Q: The target is a low-complexity protein from Sphingomonadaceae, with this sequence: MKIYTSAGQELLDTGDDRSGHDLDSIDLSGRDLRHANLEGFNFSDASLRSVDLRNADLYWAIMFRADLTDADLRDAVLRGADLKEARLAGADLRGANLTQDNVGGATQLQGACLANAKLQGALLTGAKYNDATQFPQGFDPEDQGMKKVTR

The starting design is a 70-residue minibinder: MSRKSEEQRKRDRKYEMLLIQFEPYLDKFLRLYAALASGSVEATEYNLSKLAFNFNKTIETARKIKELLQ

The predicted pose of the binder on its target:
């Protein structure tokens, strides 16, 4: 499967025979995916450790249980993304947009680990979290407009 | 406790993943449909293409589940 920038430039070829936007369980750790068009892509259980996703379009992306430890997500668009149980420890989310999609669907962070993540300038209004979500020290999710849910 | 074979564990993980993928596609489809029907979003080409995309992914994922169980 080939991944392109939003401008249509080929960034990389995964080298496997995957259909659609299905990159579940893939290992793209450390890869350069800056400006990637990843709208609606499925990265469930993927290894994206230390990946460079700056300015990537991850609108509606599924990243359930993805490992994004130390990933660079600065200025990425994550509106309506599924990040339930994702590992985002040490990830750089400065300027990232984690607000709702265009139909009121929230970005989901229930069970995600954001320990030591950089969140300055991130837009988090309406993003969902629960008691299992871990935040950086001193971070107040309610102050950022996030919504606590039981699930 | 029973220990499953490596092949059984691989199939179980794939089944779980397909179920997890199915729900968000269906949810996005239903939310977008409701918003279009109520008029809270416009019937733009973008919104209609996303309606179709999530519907098709829902069907595709259901088909993959059926194939895995055969």
């Amino acid at each position: 499967m080939k991944i392109y920038t939003s401008a249509g430039q080929e960034l990389l070829d995964t080298g496997d025979d995957r259909s659609g936007h299905d990159l579940d369980s893939i290992d793209l750790s450390g890869r350069d995916l800056r400006h990637a068009n990843l709208e609606g892509f499925n990265f469930s259980d993927a290894s994206l450790r230390s990946v460079d996703l700056r300015n990537a379009d991850l609108y509606w992306a599924i990243m359930f249980r993805a490992d994004l430890t130390d990933a660079d997500l600065r200025d990425a668009v994550l509106r309506g993304a599924d990040l339930k149980e994702a590992r985002l420890a040490g990830a750089d989310l400065r300027g990232a947009n984690l607000t709702q999609d265009n139909v009121g669907g929230a970005t989901q962070l229930q069970g995600a680990c954001l320990a030591n993540a950089k969140l300055q300038g991130a837009l988090l209004t309406g993003a969902k979290y629960n008691d299992a979500t871990q935040f950086p020290q001193g971070f107040d999710p309610e102050d950022q407009g996030m919504k606590k849910v039981t699930r | 406790m029973s220990r499953k074979s490596e092949e059984q564990r691989k199939r179980d993980r794939k089944y779980e993943m397909l179920l997890i993928q199915f729900e968000p596609y269906l949810d996005k489809f239903l939310r977008l449909y409701a918003a279009l029907a109520s008029g809270s979003v416009e019937a733009t080409e973008y919104n209609l293409s996303k309606l179709a995309f999530n519907f098709n992914k829902t069907i595709e994922t259901a088909r993959k589940i059926k194939e895995l169980l055969q």

What is the site like?

A: It is made of target loops, with aromatic and nonpolar residues such as W60, I62, F64 and V103 among charged ones such as D22, E39, D45, R65 and D82. All structures and binding outcomes here are computed, not measured.

Q: What does R to Q at position 31, in the binder's first helix, do?

A: It is disfavored by the calculation, so R31 stays. The mutation removes a positive charge, but neither design has a reliable placement on the target, so contacts cannot explain the result.

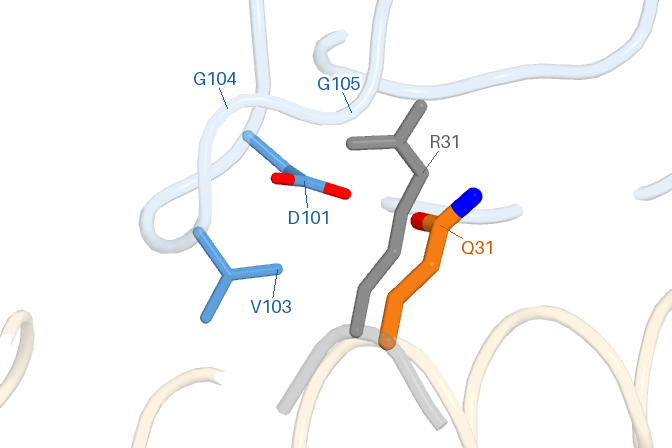
R to Q at binder position 31 near target D101, V103, G104 and G105, with the old side chain gray, the new one orange and target residues blue. In every panel, a dashed line is a polar contact in that particular model; the text counts only contacts that most of the models share.

Q: And I to T at position 20, in the same helix?

A: This variant is predicted to bind more tightly and becomes the running best. The binder now has a credible pose, with T20 against target F64. A smaller side chain may fit better beside that ring, though there is no dependable earlier pose for comparison.

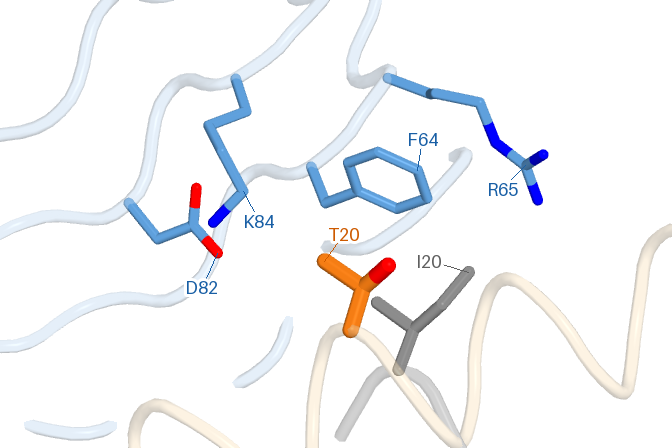
I to T at position 20, with target F64, R65, D82 and K84.

Q: Next door, what about Q to V at position 21?

A: It is expected to enhance affinity and is carried forward. Glutamine hydrogen-bonds to target N42 and S44, whereas valine rests against target I62. A compact nonpolar contact seems worth more here than those polar bonds.

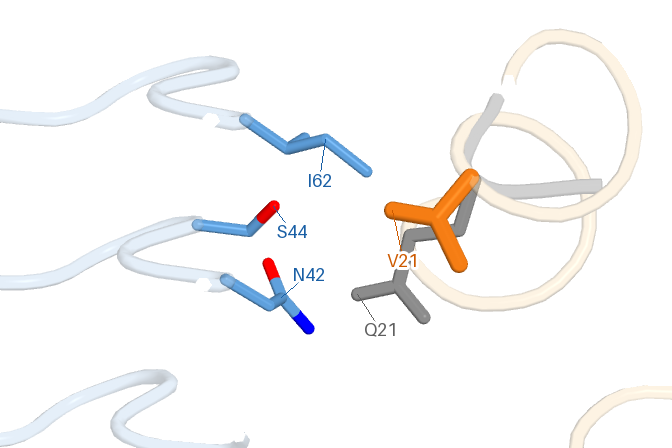
Q to V at position 21, with target N42, S44 and I62.

Q: How does M to R at position 17, a turn earlier, fare?

A: The predicted effect is negative. Methionine lies against target D24 and S44. Arginine instead forms a salt bridge with target D45, close to the positive target R65, while binder R13 loses its own bridge to D45 and its backbone hydrogen bond with R65. The new arginine probably just displaces an existing partner, at the cost of methionine's packing.

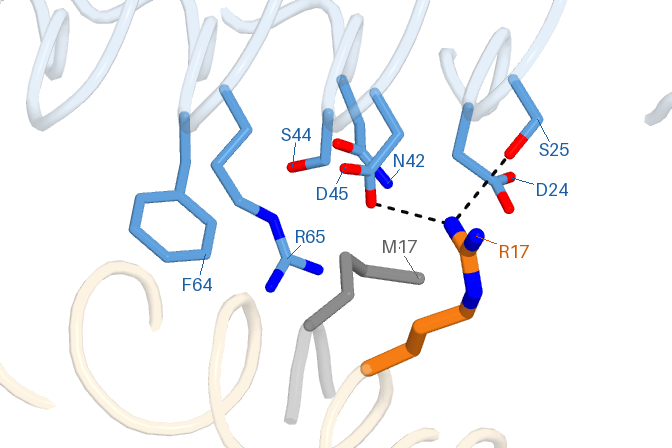
M to R at position 17, with target D24, S44, D45 and R65.

Q: In the second helix, what happens with K to L at position 50?

A: It is expected to hurt, so lysine remains. K50 touches target W60 and forms a salt bridge with target E39. Leucine keeps only the W60 contact, and binder N54 also settles against that ring. The lost bridge is a tempting explanation, but one substitution cannot separate charge from shape.

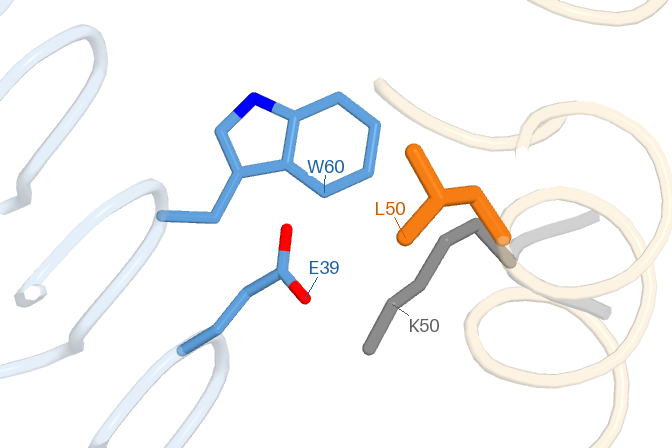
K to L at position 50, with target E39 and W60.

Q: What about L to N at position 32, in the first helix?

A: The variant is predicted to bind much more weakly. Leucine only grazes target W60 and V103, while asparagine contacts V103 and hydrogen-bonds to target N102. Other contacts shift too: binder R31 leaves target V103 and G105, and binder Y46 loses its hydrogen bond to target E39. Leucine may support the helix arrangement in a way that new contacts cannot replace.

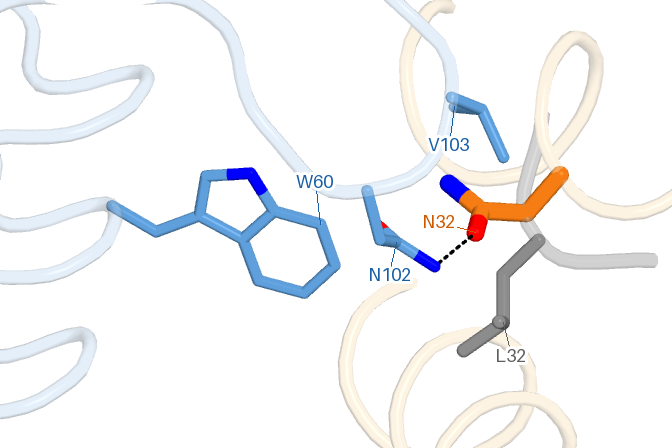
L to N at position 32, with target W60, N102 and V103.

Q: And F to L at position 53, in the second helix?

A: This is expected to reduce affinity. Phenylalanine sits against target H21, and leucine makes no lasting contact with the target. Whether the missing ring contact causes the decline is uncertain.

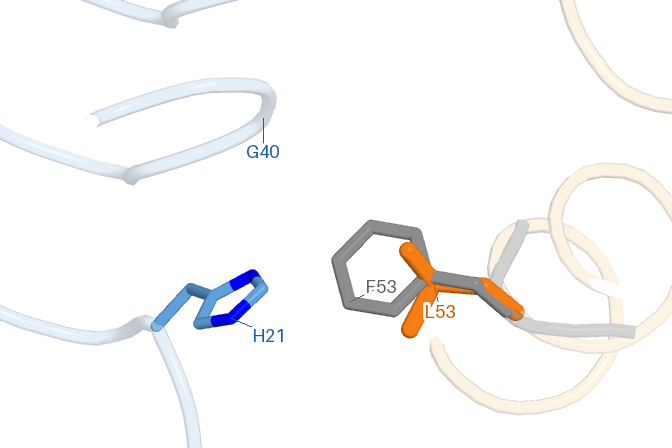
F to L at position 53, with target H21 and G40.

Q: What does E to T at position 23, in the first helix, do?

A: Predicted binding is essentially unchanged, and the running best stands. Glutamate only brushes target R151, and threonine has no stable partner, so this position appears peripheral. Binder K50 also stops packing against target E39, with no evident cost.

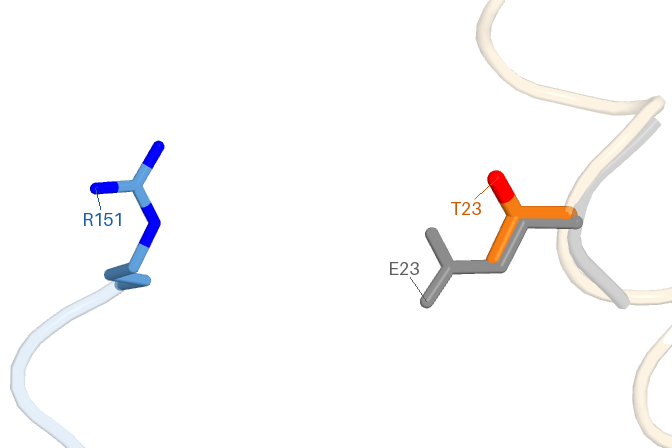
E to T at position 23, with target R151.

Q: And E to R at that position?

A: The calculation disfavors it. Arginine has no stable target contact either, and binder K50 loses the same packing, so those changes do not explain the difference. A positive charge near target R151 might be repelled in a way that neutral threonine is not.

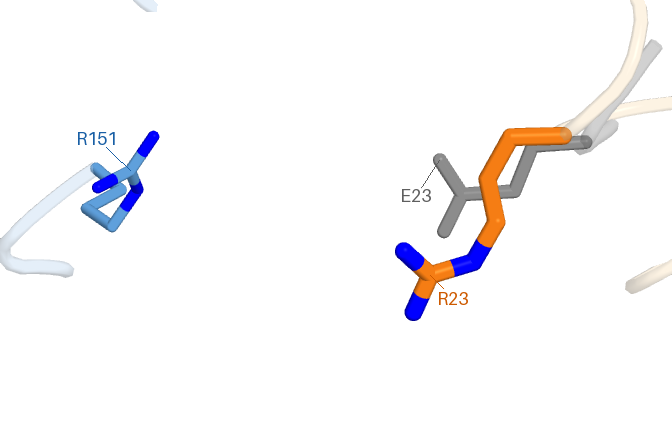
E to R at position 23, with target R151.

Q: Returning to position 21, what about V to M?

A: The variant is predicted to bind more weakly, so valine stays. Methionine gives up target I62 and lies against target N42 and S44, much as glutamine does. Both longer side chains reach toward the polar pair, suggesting that a short, branched shape matters beyond simply being nonpolar.

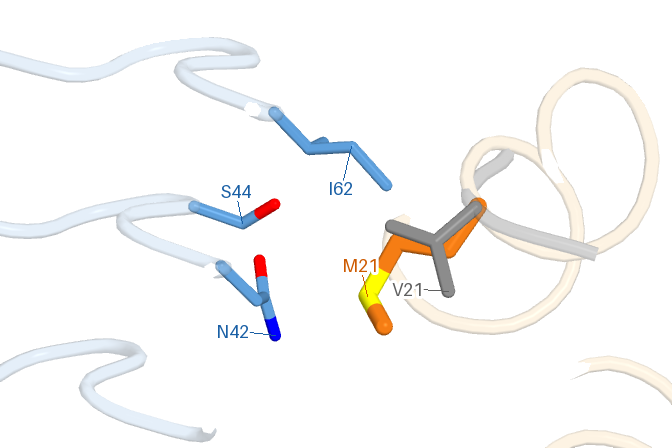
V to M at position 21, with target N42, S44 and I62.

Q: What happens with P to N at position 24, in the first helix?

A: It is expected to help greatly, and this variant becomes the running best. Proline hardly reaches target I62 and D82; asparagine presses against both and hydrogen-bonds to D82. Binder V21 adds a contact with target N42, and binder Y25 gains a hydrogen bond to the backbone of target G40. The gain may come from both the new polar partner and removing proline, which lacks the backbone NH that a regular helix uses.

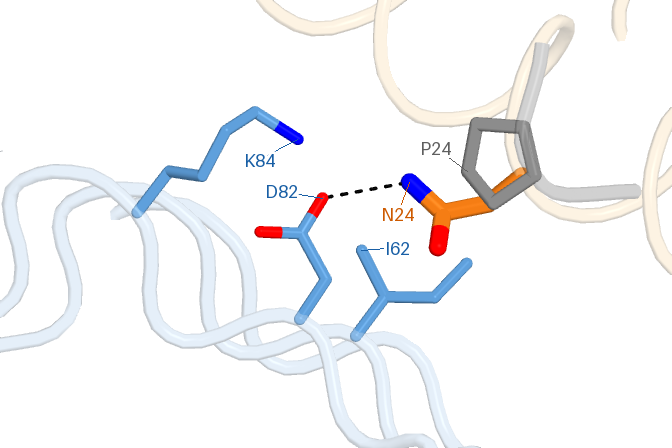
P to N at position 24, with target I62, D82 and K84.

Q: On that design, how does F to V at position 53 fare?

A: The predicted effect is neutral, and F53 is retained. Valine loses the contact with target H21, as leucine does, and the bond from binder Y25 to target G40 disappears. Losing H21 is therefore not always costly. The contacts do not explain why valine and leucine differ, and the two are made on different backgrounds.

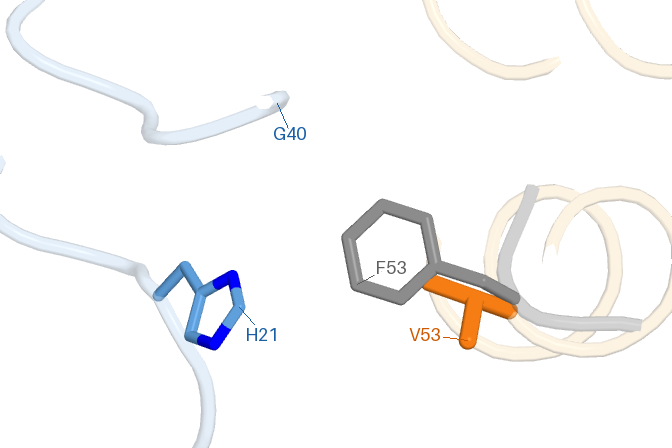
F to V at position 53, with target H21 and G40.

Q: What about N to Y at position 54, also in the second helix?

A: The calculation has no real preference, so asparagine stays. Tyrosine turns a glancing contact with target W60 into proper packing. Binder R31 gains a hydrogen bond to the backbone of target G104, while binder Y25 loses its bond to target G40, so the changes may offset each other.

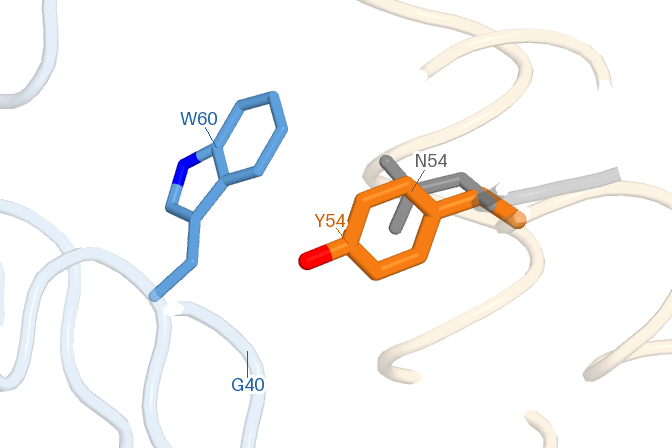
N to Y at position 54, with target G40 and W60.

Q: And T to A at position 20?

A: Affinity is expected to stay about the same, and threonine is kept. Alanine still meets target F64, while nearby contacts reshuffle in both directions. Since alanine serves as well, threonine's advantage over isoleucine probably reflects smaller size more than its hydroxyl.

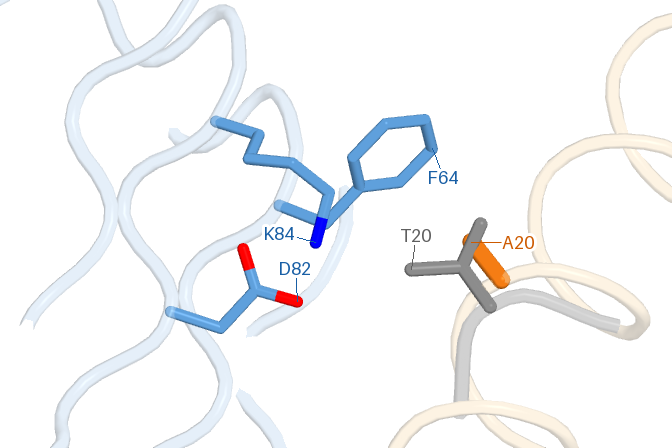
T to A at position 20, with target F64, D82 and K84.

Q: What does K to A at position 50 do?

A: It is expected neither to help nor to hurt, and is not adopted. Alanine keeps touching target W60 but cannot form the salt bridge with target E39, which binder Y46 now leans against. The bridge looks dispensable in this design.

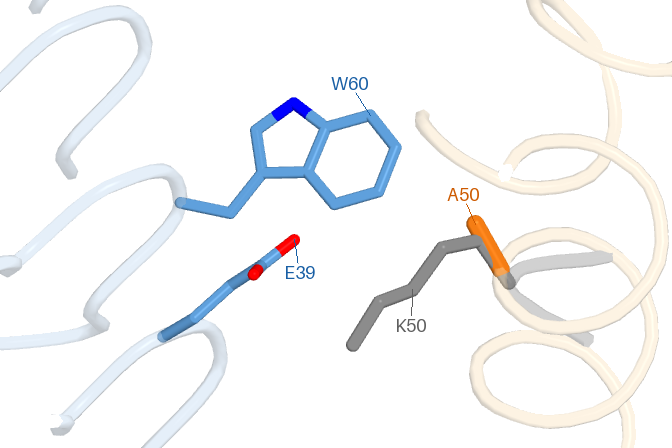
K to A at position 50, with target E39 and W60.

Q: What about N to L at position 54?

A: Predicted binding hardly moves, leaving the running best in place. Like tyrosine, leucine makes fuller contact with target W60 than asparagine does. Neither aromatic nor aliphatic bulk here seems to add anything.

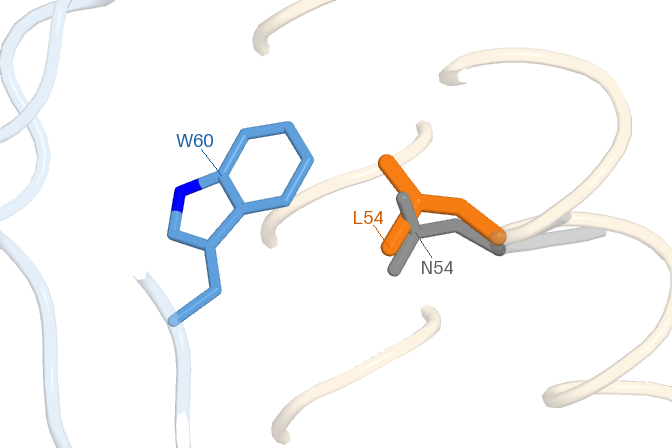
N to L at position 54, with target W60.

Q: And K to V at position 50?

A: The predicted effect is negligible, so lysine stays. Valine, like alanine, retains target W60 and drops the bridge to target E39. Charge loss alone is thus a poor explanation for leucine's result, which may reflect its shape or the earlier background with binder P24.

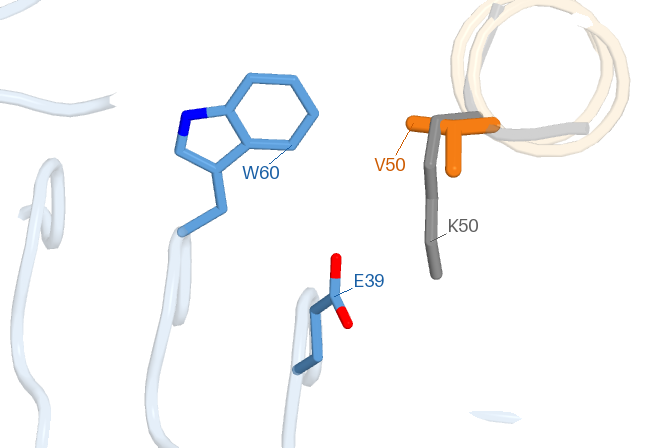
K to V at position 50, with target E39 and W60.

Q: What happens with R to E at position 13, in the first helix?

A: The variant is predicted to bind about as tightly, and is not carried forward. Arginine forms a salt bridge with target D45 but lies against the like-charged target R65. Glutamate keeps only the backbone hydrogen bond with R65. Losing an attraction and a repulsion together may roughly cancel.

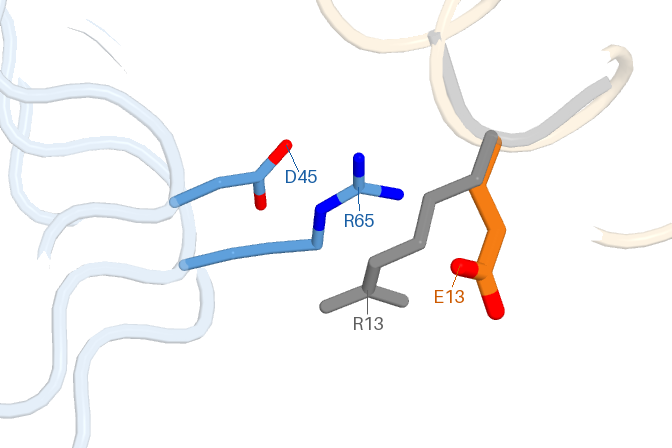
R to E at position 13, with target D45 and R65.

Q: Which design comes out best overall?

A: The one combining I to T at position 20, Q to V at position 21 and P to N at position 24. It has a confidently modelled interface and is strongly favored over the start by the calculation. Its sequence is: MSRKSEEQRKRDRKYEMLLTVFENYLDKFLRLYAALASGSVEATEYNLSKLAFNFNKTIETARKIKELLQ

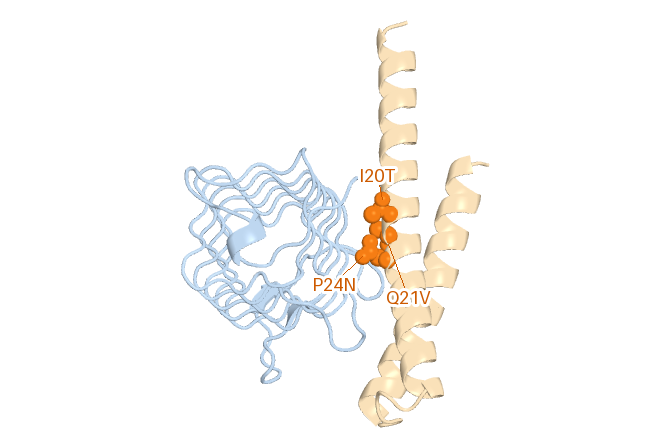
The whole final complex, with the target pale blue, the binder pale orange and side chains that differ from the start as orange spheres.

Q: What does this target want from a binder?

A: The predictions favor a closely fitting first helix: a small residue at position 20 against target F64, a short, branched nonpolar one at 21 against target I62, and asparagine at 24 bonding to target D82. They also favor keeping binder M17, R31 and L32.

In the second helix, binder Y46 and K50 meet target E39, F53 meets target H21, and K57 and K64 pair with target D22, though that pairing is untested. The salt bridges from binder positions 13 and 50 appear optional, and extra bulk at 54 brings no predicted gain.

The predictions argue against isoleucine at binder position 20, long side chains at 21, proline at 24, arginine at 17 or 23, glutamine at 31 and especially asparagine at 32. Leucine at 50 or 53 is also disfavored, at least while P24 is present.